Student: The target is the phage gp6-like head-tail connector protein: MALVDLDLVKKHLRVDWDDEDVEIEAYLAAAETIITEYLDRAILPTGPVPEDNPTAMIVTPPITAAILLVTNDLFDNRTPHESDGEAMLSPTVRRLLAPYRVWRQMEDEHGRPL

The starting antibody Fv is: VH: QVQLVQSGAEVKKPGSSVKVSCKASGGSLGNRPVSWVRQAPGQGLEWMGWILPFIGFANYAQKFQGRVIITADESSNTAYMELNSLKSEDTAVYYCAKYGYEEDYSSGRRTLIGLDIWGQGTMVTVSS VL: DIVLTQTPLSLPVSLGDQASISCRSSQSLLGSRSKNRFHWYLQKPGQSPKLLIYKVSNRASGVPDRFSGSGSGTDFTLKISRVEAEDLGVYFCSQIPNANQITFGAGTKLELK

Tutor: All structures and binding effects here are computed estimates that experiments would need to confirm.

Student: Numbering each chain sequentially, with binder residues marked HC or LC, suppose we introduce HC N31D and LC R33K/R37Y. What happens to binding?

Tutor: It is predicted to weaken. Originally, HC N31 hydrogen-bonds to target Y27 through backbone, LC R33 forms salt bridges with target D7 and D21, and LC R37 with D21 and E25. Losing positive charge near these acids may hurt, but the mutant has no reliable pose, and no single substitution can be blamed.

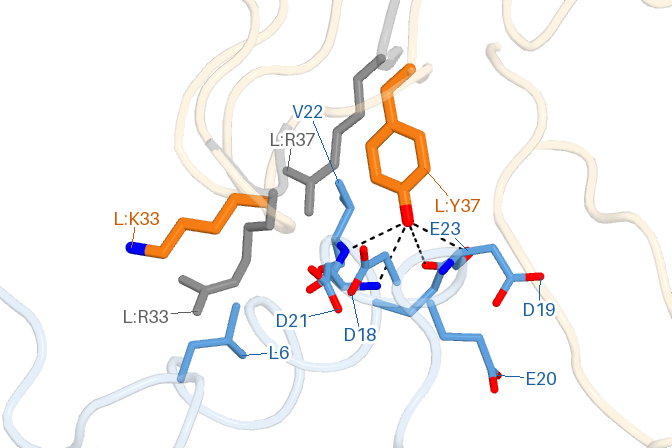
LC R37Y and R33K near target L6, D21 and V22, with old side chains gray, new ones orange and target residues blue. Only one of the repeated predictions is pictured each time, with dashes for its possible hydrogen bonds; the text goes by what most predictions agree on, which may be fewer bonds.

Student: Does HC L52W gain or lose affinity?

Tutor: It loses a great deal of predicted affinity. The leucine rests against target Y27. Tryptophan may be too bulky there, though the model cannot place this mutant confidently.

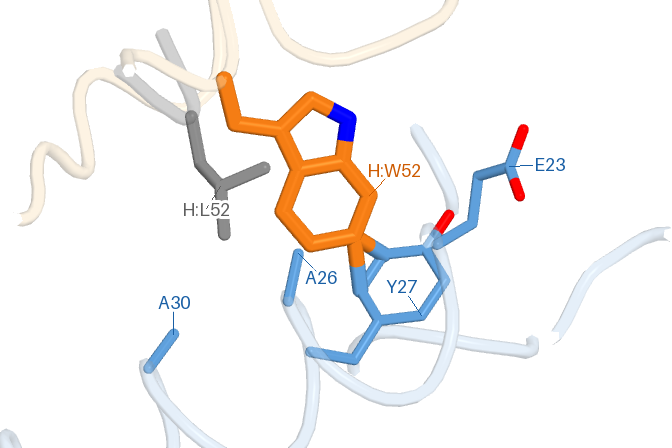
HC L52W with target A26, Y27 and A30.

Student: With LC N98Y, does the binder hold on any differently?

Tutor: Not really, in the model. The asparagine grazes target E25 and tyrosine packs against it, but LC A99 loses contact with target A26, among other shifts. We keep the starting design as the template.

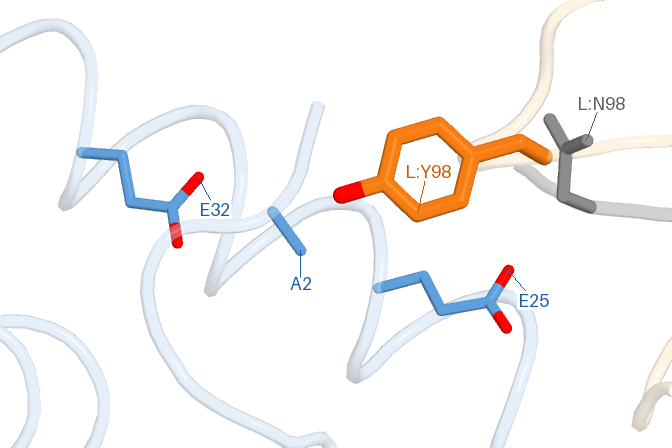
LC N98Y with target A2, E25 and E32.

Student: Suppose we make HC N31V alone?

Tutor: Binding is expected to weaken. The small polar asparagine may suit its place by target Y27 better than a branched hydrophobic residue, but the pose is too uncertain to tell.

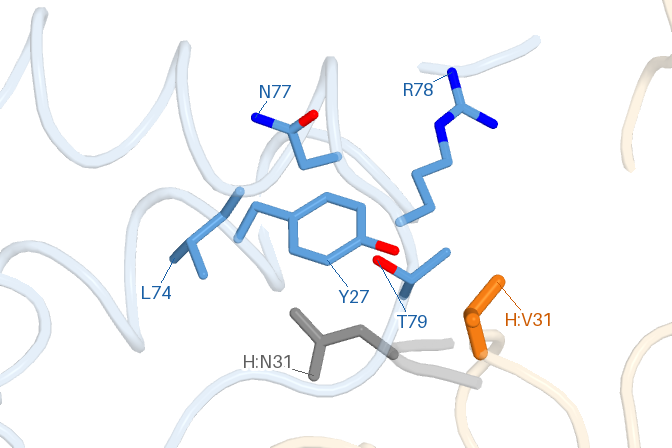
HC N31V with target Y27, N77 and R78.

Student: Is HC L112F a gain or a loss?

Tutor: A predicted gain. Leucine hardly reaches target D19 and V22, whereas phenylalanine packs against both, with a backbone hydrogen bond to D19. HC R109 also gains a salt bridge to target D16. The larger ring probably fills spare room, and this mutant becomes the template.

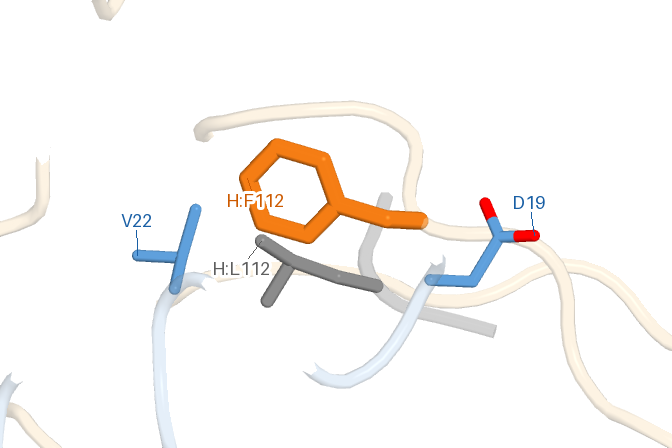
HC L112F with target D19 and V22.

Student: Do HC N31K/Y101G and LC K55M change its hold?

Tutor: Yes, the modelled hold is far weaker, and the pose shifts. HC K31 keeps the bond to target Y27 but brings positive charge near target R78, where asparagine packed and made a backbone hydrogen bond. HC G101 loses tyrosine's hydrogen bond and packing with target E23, and LC M55 loses the salt bridge to target D19. Any of these could contribute.

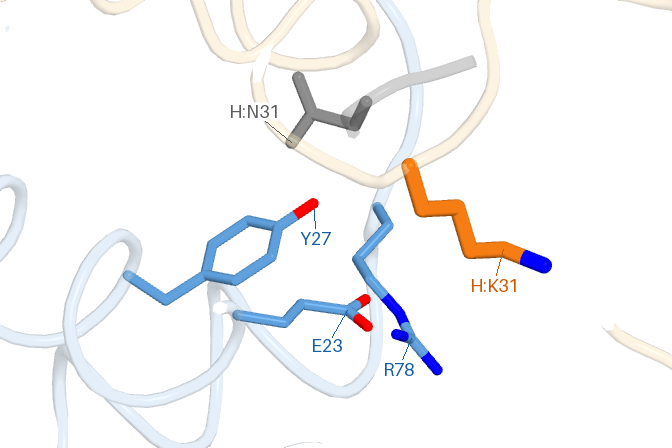
HC N31K with target E23, Y27 and R78, the old binder overlaid on the new pose.

Student: What would HC G30N/Y101H with LC R33K do?

Tutor: They would likely weaken binding. Neither new HC residue makes steady contact, so the bond from HC 101 to target E23 disappears again. LC K33 pairs with target D5 in place of D7 and D21. The three effects cannot be separated.

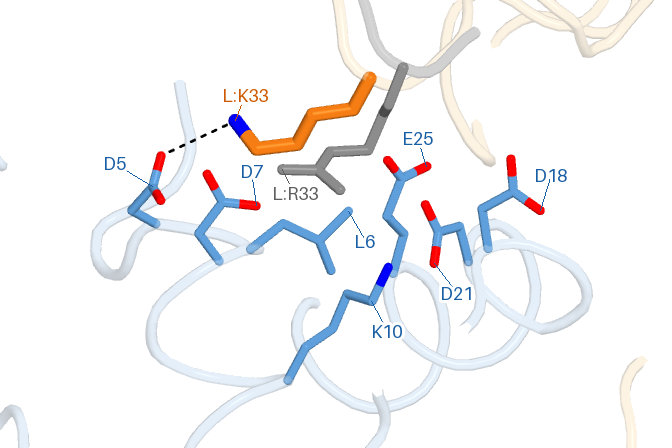
LC R33K with target D5, L6, D7 and D21.

Student: Does HC I113L with LC K35E/R37K gain or lose affinity?

Tutor: It gains predicted affinity and becomes the template. LC 37 stays against target V22 but trades salt bridges with D21 and E25 for a hydrogen bond to the D18 backbone. LC R33 also picks up packing on target D18. The other two positions make no steady contact before or after, so the contacts do not clearly explain the gain.

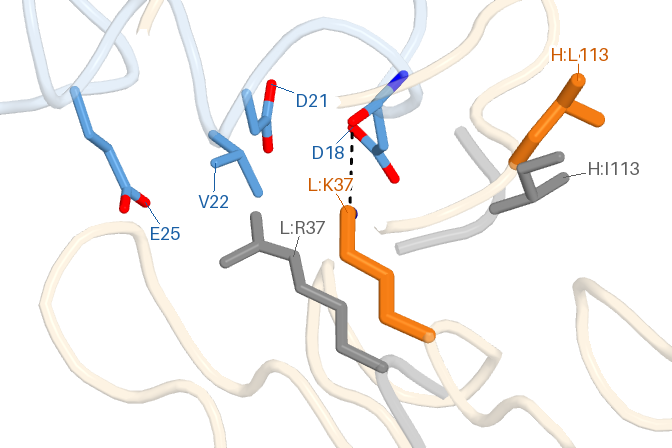
LC R37K and HC I113L with target D18, D21, V22 and E25.

Student: Does HC R32L alter the hold?

Tutor: Yes, the predicted hold drops sharply. Leucine still touches target E23 but cannot form arginine's salt bridge, and HC P33 and HC Y101 lose E23 too. That charge pair seems to organize its neighbors, outweighing any repulsion from target R78.

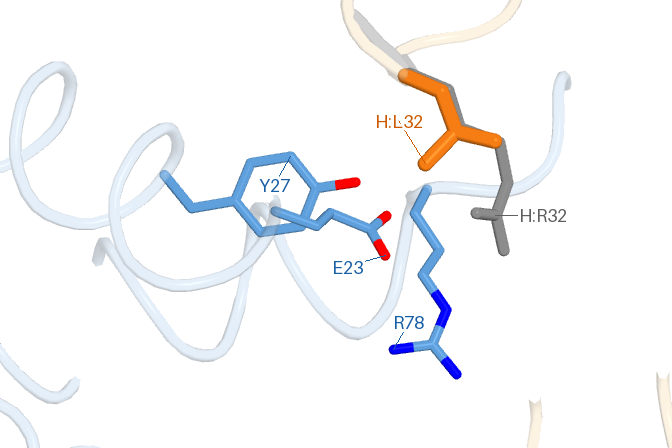
HC R32L with target E23, Y27 and R78.

Student: Suppose we introduce HC G30T?

Tutor: Little change is predicted, so the template stays. Glycine only brushes target R78 and T79, and threonine finds no lasting contact.

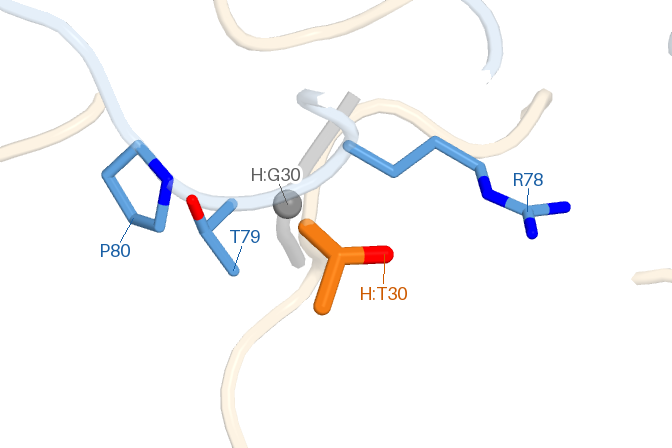
HC G30T with target R78, T79 and P80.

Student: Does affinity rise or fall with HC R32D/L52F/Y99W?

Tutor: It falls steeply in the prediction. HC F52 keeps leucine's packing on target A26 and Y27 and adds E23, while HC W99 still meets target V22. HC D32, however, loses the E23 salt bridge and all steady contact. That charge reversal is a plausible cause, though the larger rings may contribute.

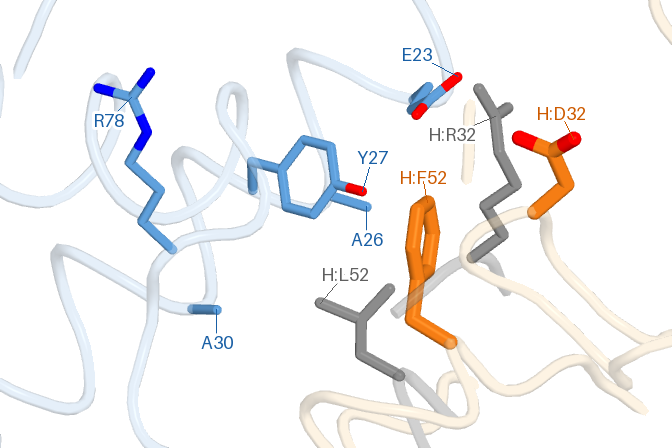
HC L52F and R32D with target E23, A26, Y27 and R78.

Student: Does HC P33L hold on any differently?

Tutor: Yes, it is predicted to hold better. Proline touches only target E23. Leucine packs across V22, E23 and A26 and adds a backbone hydrogen bond to E23. It appears to fit this helix face well and, unlike proline, has a backbone NH to offer. This is the new template.

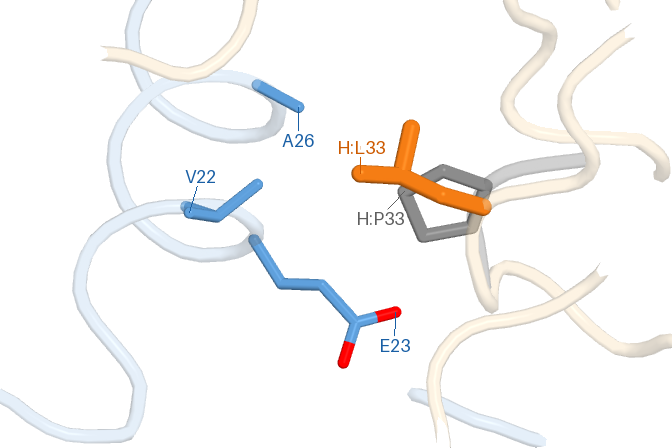
HC P33L with target V22, E23 and A26.

Student: What happens if we introduce HC R110Q?

Tutor: Probably little change in binding. Arginine pairs with target E20 but sits near the positive target R78. Glutamine drops both interactions and packs on E20, so the effects may cancel. The template keeps arginine.

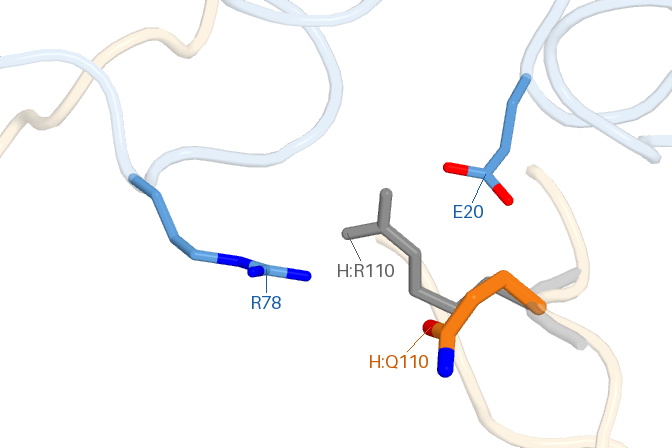
HC R110Q with target E20 and R78.

Student: Does HC L33Y gain or lose?

Tutor: It loses heavily in predicted affinity. Tyrosine hydrogen-bonds to the backbone of target V22 and E23 but gives up leucine's packing on V22. HC Y99 also loses target V22, HC F112 its bond to target D19, and HC R109 its bridge to target D16. The ring seems too large, disturbing CDR-H3.

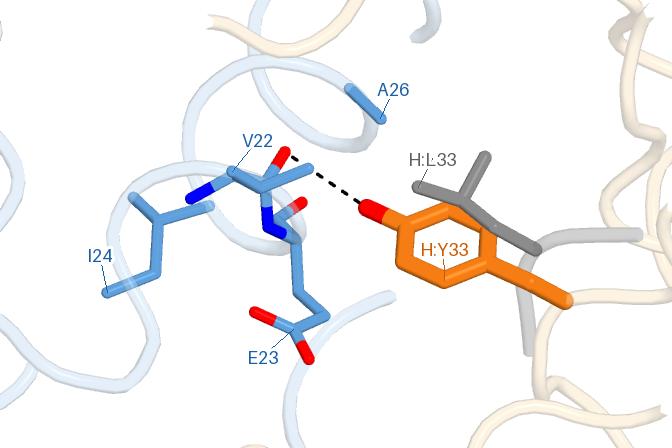
HC L33Y with target V22, E23 and A26.

Student: And does HC G30R change the hold?

Tutor: Yes, the modelled hold weakens. Arginine reaches target H81, beyond the loop residues glycine skims, but HC N31 loses its bond to target Y27 and HC R32 its bridge to target E23. The long side chain may unsettle CDR-H1, so we leave it out.

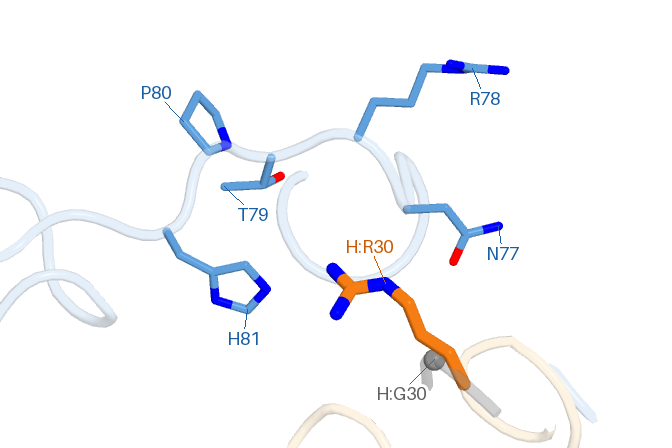
HC G30R with target R78, P80 and H81.

Student: Which design comes out best overall?

Tutor: The one carrying HC P33L/L112F/I113L and LC K35E/R37K. It has a confidently modelled interface and is predicted to bind far better than the start: VH: QVQLVQSGAEVKKPGSSVKVSCKASGGSLGNRLVSWVRQAPGQGLEWMGWILPFIGFANYAQKFQGRVIITADESSNTAYMELNSLKSEDTAVYYCAKYGYEEDYSSGRRTFLGLDIWGQGTMVTVSS VL: DIVLTQTPLSLPVSLGDQASISCRSSQSLLGSRSENKFHWYLQKPGQSPKLLIYKVSNRASGVPDRFSGSGSGTDFTLKISRVEAEDLGVYFCSQIPNANQITFGAGTKLELK

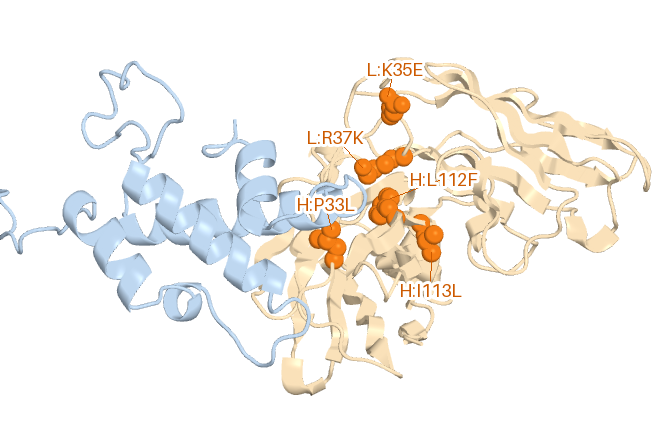
The final complex, with the target pale blue, the binder pale orange and side chains that differ from the start as orange spheres.

Student: What does this target want from a binder?

Tutor: The predictions favor well-sized hydrophobic side chains along the target helix bearing V22, E23, A26 and Y27: leucine at HC 33 and HC 52, with phenylalanine at HC 112 covering target D19 and V22. They favor arginine at HC 32 to pair with target E23, and asparagine at HC 31 beside target Y27 and R78.

HC Y101 also bonds to target E23, while LC R33 and LC K55 meet target acids D7, D21 and D19. These look worth keeping, although they change only in combinations. Not every salt bridge is needed, since HC 110 tolerates glutamine and the best design has lost those at LC 37.

The predictions argue against removing the positive charge at HC 32, putting tyrosine at HC 33 or tryptophan at HC 52, and placing valine at HC 31 or arginine at HC 30. A new contact seems to help little when it costs established ones nearby.